# A Nanobody on the Delta Subunit of ATP Synthase: Fifteen Trials at One Interface

The target is the delta subunit of ATP synthase from a member of the Bacillota, shown as a chain that may be one domain of the whole protein. This subunit belongs to the stalk that holds the two halves of the enzyme together. The binder is a nanobody, a single antibody domain that meets its target mainly through three loops, CDR1, CDR2 and CDR3. Both chains are numbered sequentially from the first residue shown, not by an antibody scheme.

Target sequence: MRAGKLARRYAQALAELAAERGLLDPVQEQAQLLAGVLDEEPTLLMELDDDRIPREERLGRLRELFGERFSPLFYHFLRLVLEKGRATLLPEICAEVPRAIDRLKGVVEADVVTAAPLAEEQREAVRTRLEAITGRAVRLAVREDPGLLGGVVVRLGDLVMDGSVATRLKRLEDRLKLGRSGTGEMG

Starting binder sequence: QVQLVETGGGLVQAGGSLRLSCATSGFNLRIFEVGWYRQAPGKERELVASILGSTWPNYADSVKGRFTISRDNAKNTISLEMNSLKPDDTAVYYCNIRPLTRRPQENWGQGTQVTVSS

Folding the sequences together gives this model.
Amino acid sequence: MRAGKLARRYAQALAELAAERGLLDPVQEQAQLLAGVLDEEPTLLMELDDDRIPREERLGRLRELFGERFSPLFYHFLRLVLEKGRATLLPEICAEVPRAIDRLKGVVEADVVTAAPLAEEQREAVRTRLEAITGRAVRLAVREDPGLLGGVVVRLGDLVMDGSVATRLKRLEDRLKLGRSGTGEMG
Amino acid sequence: QVQLVETGGGLVQAGGSLRLSCATSGFNLRIFEVGWYRQAPGKERELVASILGSTWPNYADSVKGRFTISRDNAKNTISLEMNSLKPDDTAVYYCNIRPLTRRPQENWGQGTQVTVSS
């Protein structure tokens, strides 16, 4: 499910507050755990969004399940979402939290598509090269596509690399160091 | 079937320390809330500490400041460091998953005996 504009705003606000309080890691984990709960028990979300149930009863159930288990920041954030009548956004908000935190930390996500599974050694090599090229921490999102004709495709922002990871990363590094569209081989 | 194995119990004098360990096979503890519980003779099992994921611990008031729950990512284990032990801490100690859903807790292990003498 793609996060809408409102869900992204909630996730960004939560991430910023978590950063101010030094709670980024717990909040990211708690968002992941809640997403799992909502996926495992979809009727819970329906119950929390049911306007036929008085708001105080819905908030009471939230407290019963999570009030002393989640951090106070995350629990009170959930209360706010319910009080605004936006419980249905919770799956999208939780899915967006890691991305919001990555943005605050300056982490760059690199999408890696392979025809066959990458060994751990290969994953580390790709990550290390991308970190050297960008000067930023990189998180790999790896998936397999058996229909892929080349060995590996790496997407880093708008840049797409196909074929040998070492060769393509070298070409990307050269283009970034030049910093020029007018001098490159790009059309 | 998930099996939970508690180790590290023993006999210790009041004021002493013990370190309990909880290991499991069959699932990754990182993505669950895991609790340490204790049961004294004639009493019901009670939660004394829990860790939600790997980053968010909680403690019962009776052990706060004396016990520390932690996760060892390399060994997929949850530990309970117990300091300043009191005779009232004498119990069989168990670890188990704390479901975040309405499902009941299952798969209790044998536990590990902690005895604190005065």

Every structure and every binding effect described here is a computational prediction, not a laboratory measurement.

The site on the target is built mostly from helices, with a short loop at Phe70 and Ser71 and another contact at Glu41. It has three characters. One is greasy, formed by residues such as Leu33, Val37, Leu44, Leu65 and Phe66. One is acidic, with Glu29, Glu40, Glu41 and Glu47. The third is a single prominent positive charge, Arg69.

In the starting model, the binder's CDR1 offers Glu33, which forms a salt bridge with target Arg69. In CDR2, Leu52 and Trp56 cover nonpolar surface, with Trp56 reaching Leu23, Pro26, Phe70, Ser71 and Pro72, while Ser54 and Thr55 hydrogen-bond to Glu29. In CDR3, the backbones of Arg98 and Pro99 hydrogen-bond to Arg69, Leu100 rests against Val37 and Arg69, Thr101 touches Val37 and Glu41, and Arg103 pairs with Glu40. Each trial below alters the template, meaning the best design so far.

Trial 1. Consider glutamate 33 to tyrosine, in CDR1. The replacement is predicted to hurt binding to the target badly, and the template stays as it is. In the template, Glu33 pairs its negative charge with the positive charge of target Arg69. With Tyr33 the model settles on no placement it can trust, so there are no new contacts to read. Tyrosine is bulkier than glutamate and carries no charge, and either difference may contribute to the loss.

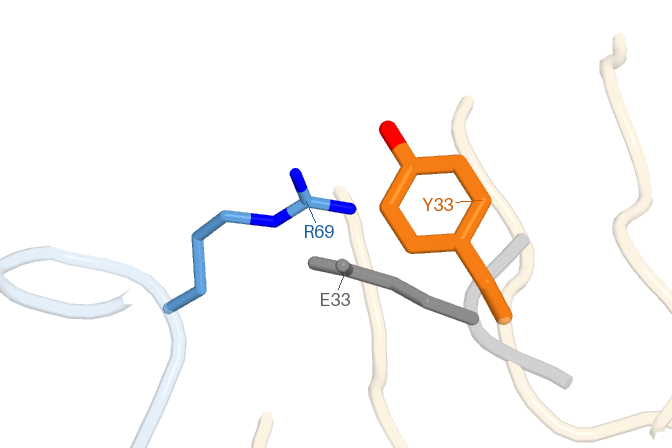
Glutamate 33 to tyrosine, with the old side chain in gray, the new one in orange and target Arg69 in blue, the variant being laid onto the earlier design's pose. Only one of the repeated predictions is pictured each time, with dashes for its possible hydrogen bonds; some don't hold up in repeat predictions, and the text doesn't count them.

Trial 2. Two replacements come together: glutamate 33 to aspartate in CDR1, and tryptophan 56 to histidine in CDR2. Predicted affinity for this double variant goes down sharply, and the template is unchanged. Glu33 holds the salt bridge to target Arg69, while Trp56 spreads over Leu23, Pro26, Phe70, Ser71 and Pro72. No reliable pose emerges for the variant. Aspartate keeps the negative charge on a shorter side chain, and histidine offers a smaller, more polar ring than tryptophan, so either change could weaken its contact. The trial cannot say which one matters more.

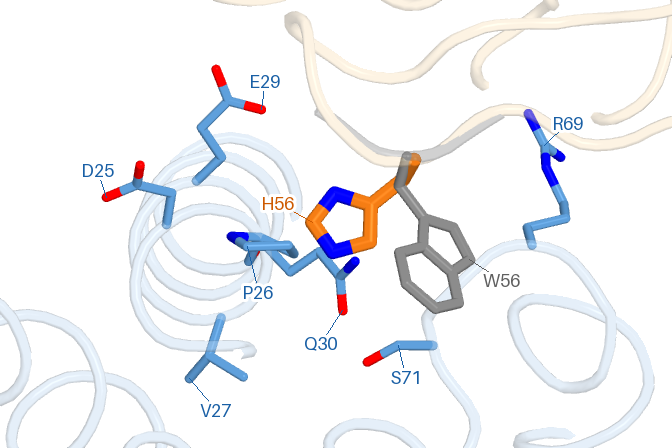
Tryptophan 56 to histidine, laid onto the earlier design's pose, with target residues Asp25, Pro26, Val27, Glu29, Gln30, Arg69 and Ser71.

Trial 3. With phenylalanine 32 to tyrosine and glutamate 33 to glutamine, both in CDR1, this binder is predicted to grip the target better. Both replacements are carried forward into a new template. Residue 32 has no steady contact with the target in either form. At position 33, the salt bridge to target Arg69 gives way to a hydrogen bond, and Gln33 also lies against that arginine. Elsewhere, binder Arg102 gains a hydrogen bond to Thr43 and packing against Leu44 and Leu65. Glutamine is close to glutamate in size and still polar, which may be why it can keep hold of Arg69 without a charge. The share owed to Tyr32 remains open.

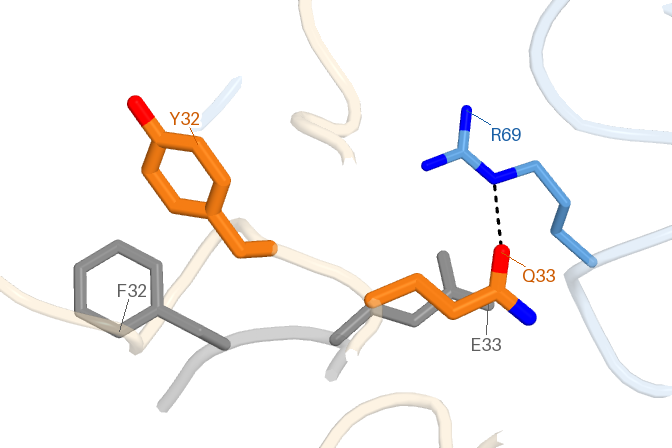
Glutamate 33 to glutamine and phenylalanine 32 to tyrosine, with target Arg69.

Trial 4. Next is leucine 100 to tryptophan, in CDR3. It is predicted to hurt binding severely, and the template stays. In the current template, Leu100 nestles among target Leu33, Val37, Phe66 and Arg69. Trp100 keeps the last three, gives up Leu33 and adds Phe70. Other contacts suffer: Gln33 no longer lies against Arg69, Thr55 leaves Asp25, and the backbone of Arg102 loses its hydrogen bond to Glu41. Tryptophan is much larger than leucine, so a likely reading is that its bulk disturbs the neighbors more than its extra surface repays.

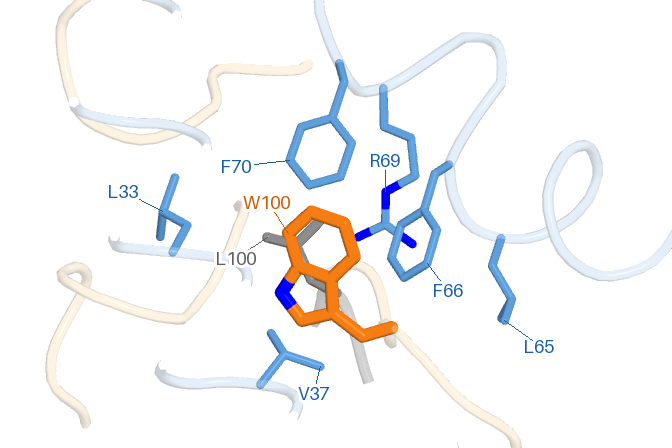
Leucine 100 to tryptophan, with target residues Leu33, Val37, Leu65, Phe66, Arg69 and Phe70.

Trial 5. Two CDR3 residues change at once: leucine 100 to tyrosine and arginine 102 to phenylalanine. Predicted affinity for the pair falls a long way, and the template is retained. Before the change, Leu100 fills the greasy patch, while Arg102 forms salt bridges with target Glu41 and Glu47, hydrogen-bonds to Thr43 and rests on Leu44 and Leu65. The variant yields no dependable pose. Phenylalanine has no charge to offer the two glutamates, which probably costs something, but tyrosine at 100 changes too and the blame cannot be divided.

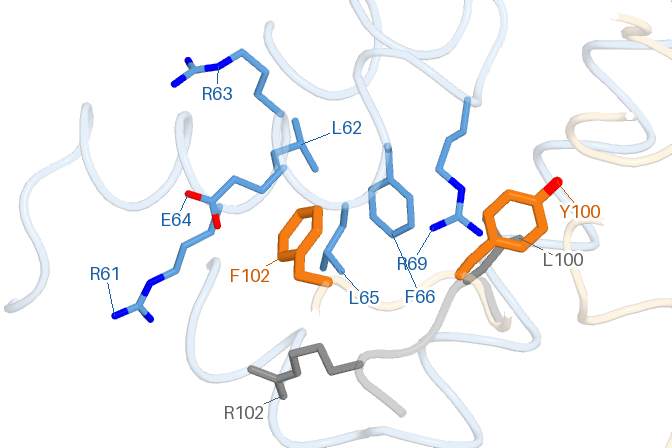
Arginine 102 to phenylalanine and leucine 100 to tyrosine, laid onto the earlier design's pose, with target residues Arg61, Leu62, Arg63, Glu64, Leu65, Phe66 and Arg69.

Trial 6. With arginine 103 to lysine, in CDR3, this binder is predicted to grip the target far worse, so the template does not change. Arg103 forms a salt bridge with target Glu40, whereas Lys103 finds no lasting partner. The rest of the loop rearranges. The backbone of Leu100 gains a hydrogen bond to Arg69 and Thr101 gains one to Glu41, but the backbones of Arg98 and Arg102 lose theirs to Arg69 and Glu41, and Arg102 lets go of Thr43. Lysine is also positive, so charge alone does not appear to be enough here.

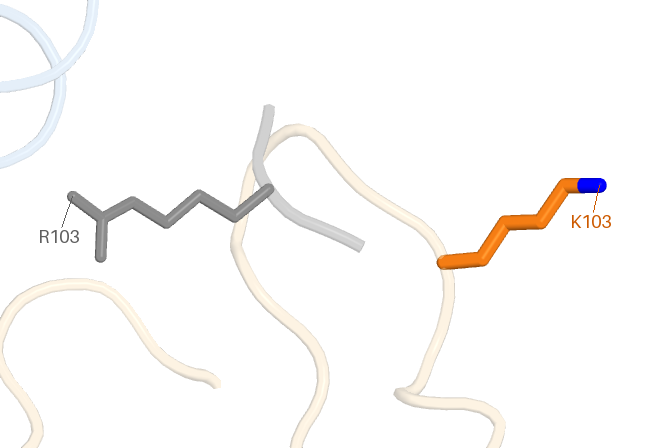
Arginine 103 to lysine, with the old binder laid onto the new pose and no target residue close enough to be drawn.

Trial 7. Now take glutamine 33 to glutamate, which restores the starting residue while keeping Tyr32. It is predicted to hurt binding by a wide margin, and Gln33 remains in the template. The hydrogen bond and packing of Gln33 on target Arg69 are replaced by a salt bridge to the same arginine. At the same time, binder Arg102 loses its packing on Leu44 and Leu65. That loss fits the result, though the contacts do not show why a charge at position 33 should cause it. Since only one residue changes, the preference for glutamine over glutamate can be assigned to this position, at least alongside Tyr32.

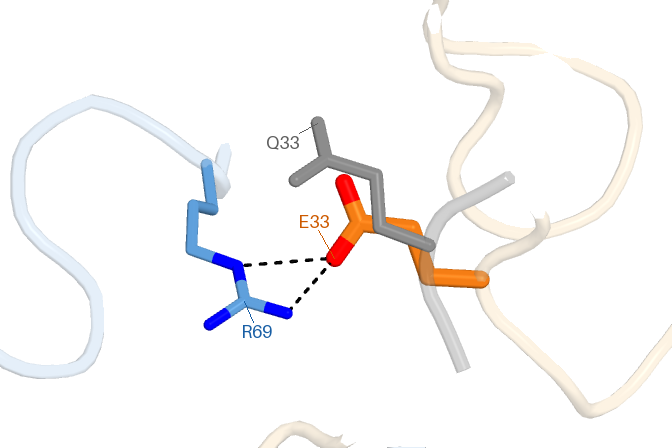
Glutamine 33 to glutamate, with target Arg69.

Trial 8. For isoleucine 31 to leucine, in CDR1, predicted affinity goes up, and Leu31 joins the template. Ile31 sits against target Gly36 and Glu40. Leu31 keeps Gly36, leaves Glu40 and reaches Leu33 and Val37 instead. Binder Leu100 gives up its contact with Arg69 in the process. The two side chains are equally greasy and differ only in branching, so the gain plausibly comes from placing a nonpolar group against nonpolar neighbors rather than beside an acid.

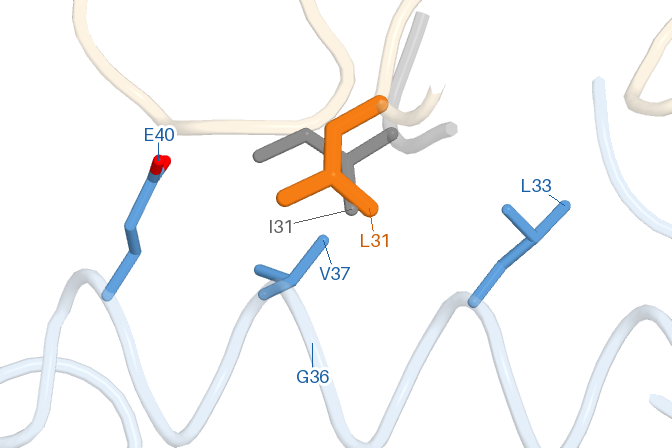
Isoleucine 31 to leucine, with target residues Leu33, Gly36, Val37 and Glu40.

Trial 9. With asparagine 58 to lysine in CDR2 and arginine 98 to threonine in CDR3, this binder is predicted to grip the target much worse, and neither replacement is kept. Asn58 has no steady contact with the target. Arg98 hydrogen-bonds to target Arg69 through its backbone, although its side chain brings a like charge close to that residue. The model gives no trustworthy pose for the variant. Threonine would remove the like charge, yet any benefit is not visible in the combined result, and the contacts do not explain the loss.

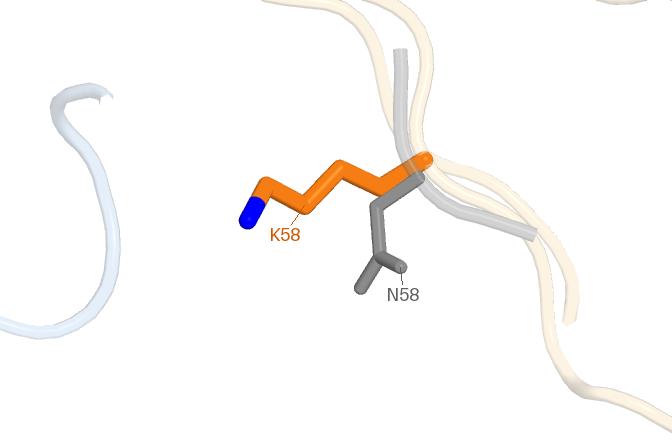
Asparagine 58 to lysine, laid onto the earlier design's pose, with no target residue close enough to be drawn.

Trial 10. The next pair is threonine 101 to phenylalanine and arginine 103 to glutamate, both in CDR3. Together they are predicted to hurt binding greatly, and the template stands. Thr101 rests against target Glu41, and in this template Arg103 makes only a marginal contact with the same residue. No pose can be relied on for the variant. Glutamate at 103 would place a negative charge near an acidic stretch of the target, a probable source of repulsion, but the bulky Phe101 may be equally at fault.

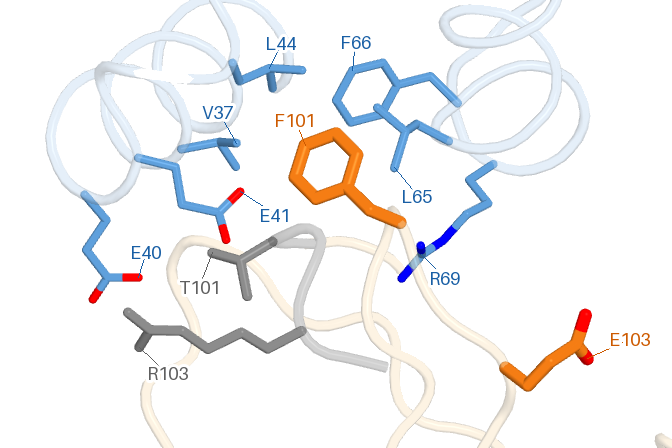
Threonine 101 to phenylalanine and arginine 103 to glutamate, laid onto the earlier design's pose, with target residues Val37, Glu40, Glu41, Leu44, Leu65, Phe66 and Arg69.

Trial 11. Asparagine 58 to lysine is now tried alone. Predicted affinity again goes down steeply, and Asn58 stays in the template. This residue has no steady target contact to lose, and the model finds no convincing placement for the lysine variant. The contacts therefore offer no explanation. What the trial does show is that this single replacement is enough to produce a large predicted loss, with Arg98 intact.

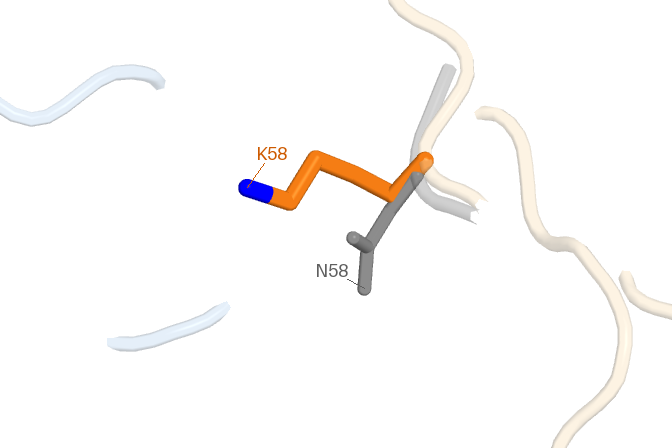
Asparagine 58 to lysine, laid onto the earlier design's pose, with no target residue close enough to be drawn.

Trial 12. With valine 34 to alanine, in CDR1, this binder is predicted to grip the target about the same, and the template keeps its valine. Neither Val34 nor Ala34 has a steady contact with the target. Alanine is simply a smaller nonpolar residue, and trimming a side chain that does not take part in the interface would be expected to matter little.

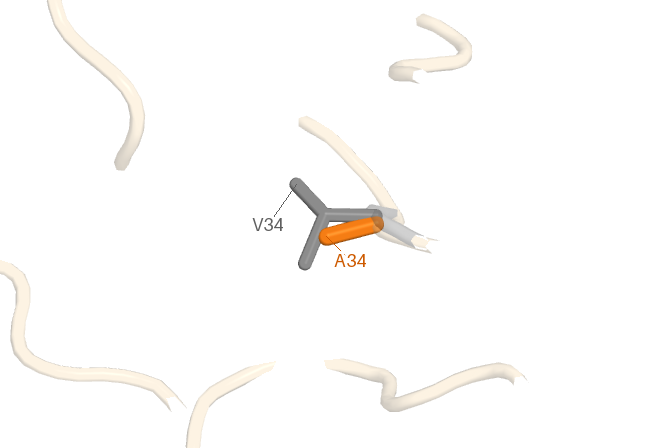
Valine 34 to alanine, with no target residue close enough to be drawn.

Trial 13. Serine 54 to glutamate and asparagine 58 to lysine, both in CDR2, are combined here. The pair is predicted to hurt binding heavily, and the template is untouched. Ser54 hydrogen-bonds to target Glu29 through its backbone, while Asn58 stands clear of the target. Once more the model offers no pose worth interpreting. Lysine 58 alone already brings a loss of this kind, so the result says little about Glu54.

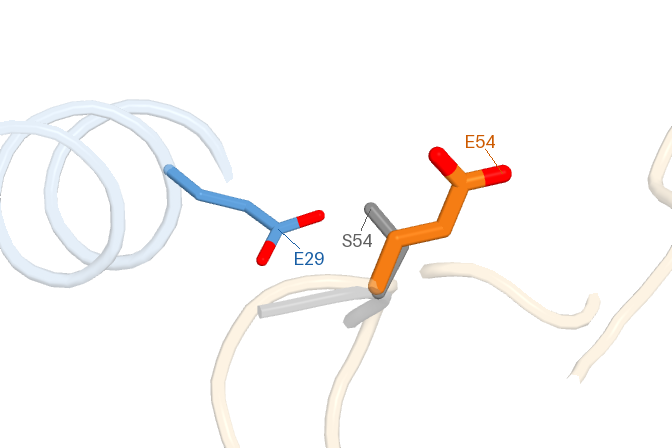
Serine 54 to glutamate, laid onto the earlier design's pose, with target Glu29.

Trial 14. Serine 54 to glutamate is then tested by itself. Predicted affinity stays about the same, and the template keeps serine. The backbone hydrogen bond from residue 54 to target Glu29 survives, although the new side chain brings a second negative charge close to that glutamate. Since any side chain leaves the backbone in place, the surviving bond may be what keeps the replacement tolerable despite the like charges.

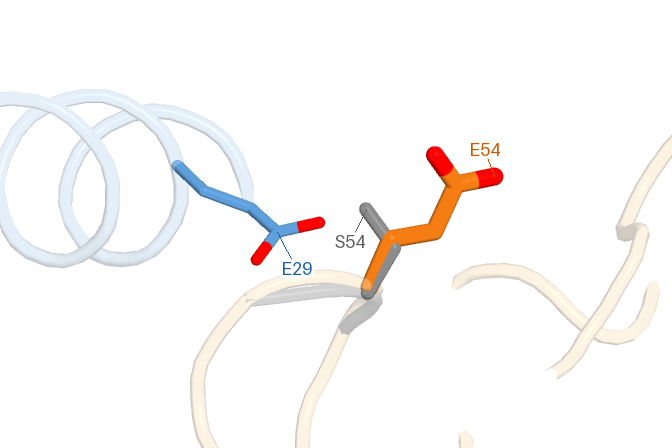
Serine 54 to glutamate, with target Glu29.

Trial 15. With threonine 55 to serine in CDR2 and threonine 101 to serine in CDR3, this binder is predicted to grip the target far worse, and both threonines remain. Thr55 touches target Asp25, Pro26 and Glu29 and hydrogen-bonds to Glu29 through both backbone and side chain; Thr101 rests on Glu41. In the variant the binder shifts on the target, neither serine keeps a steady contact, and Arg102 loses its packing on Glu41 and Leu65. Serine retains the hydroxyl but lacks threonine's methyl group, so the lost methyls may matter, though the trial does not separate the two positions.

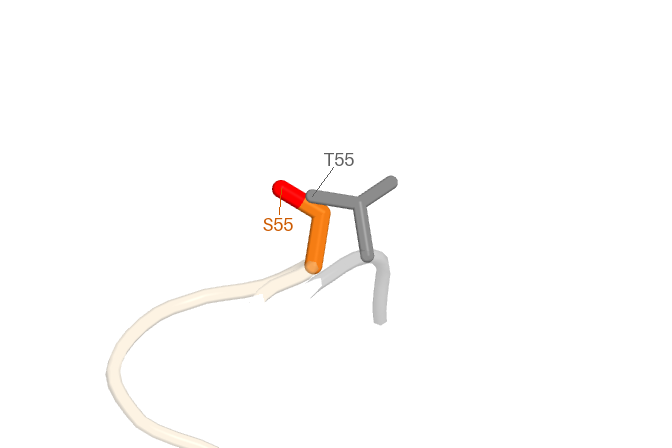
Threonine 55 to serine, with the old binder laid onto the new pose and no target residue close enough to be drawn.

The best design overall is the template reached in trial 8. It differs from the start by three CDR1 replacements, Leu31, Tyr32 and Gln33, and is predicted to bind far better than the starting binder.

Final binder sequence: QVQLVETGGGLVQAGGSLRLSCATSGFNLRLYQVGWYRQAPGKERELVASILGSTWPNYADSVKGRFTISRDNAKNTISLEMNSLKPDDTAVYYCNIRPLTRRPQENWGQGTQVTVSS

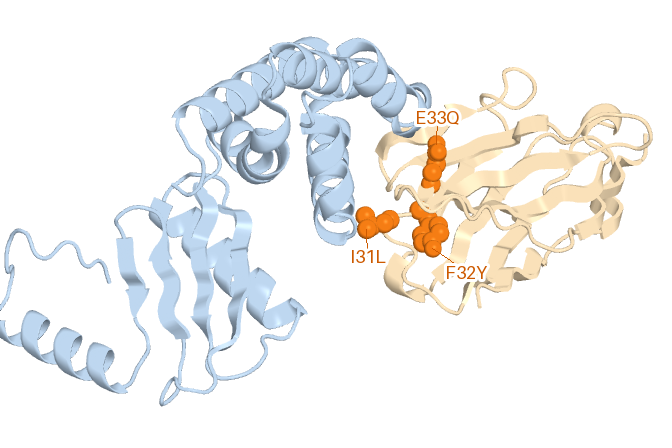
The whole final complex, with the target in pale blue, the binder in pale orange and the side chains that differ from the start as orange spheres.

What this target wants from a binder, as far as the predictions go, is a close match to its three characters. Opposite target Arg69, they favor a neutral, polar side chain of glutamine's size at position 33. Glutamate is worse in a direct comparison, tyrosine fails in the starting design, and aspartate fails in company with another change. The backbones of Arg98 and Pro99 also meet Arg69.

The greasy patch around Leu33 and Val37 favors leucine at positions 31 and 100. Tryptophan at 100 is predicted to be too costly, and tyrosine there fails only as part of a pair. In CDR2, Leu52 and Trp56 cover further nonpolar surface, though Leu52 is never varied and Trp56 only alongside another replacement.

Along the acidic stretch, Arg102 carries the interface, with salt bridges to Glu41 and Glu47. A positive charge suits its surroundings, but its importance is inferred from contacts and one paired trial. Position 103 favors arginine over lysine, even though its own contact in the final model is marginal. At Glu29, the threonine at 55 appears worth keeping, with the doubt that it was changed only together with Thr101. Position 54 tolerates either serine or glutamate.

Two positions away from the contacts give opposite lessons. Valine 34 can shrink to alanine without predicted effect, whereas lysine at 58 is best avoided: every variant carrying it is predicted to lose badly, including the one where it stands alone. A residue that does not touch the target is not always free to change.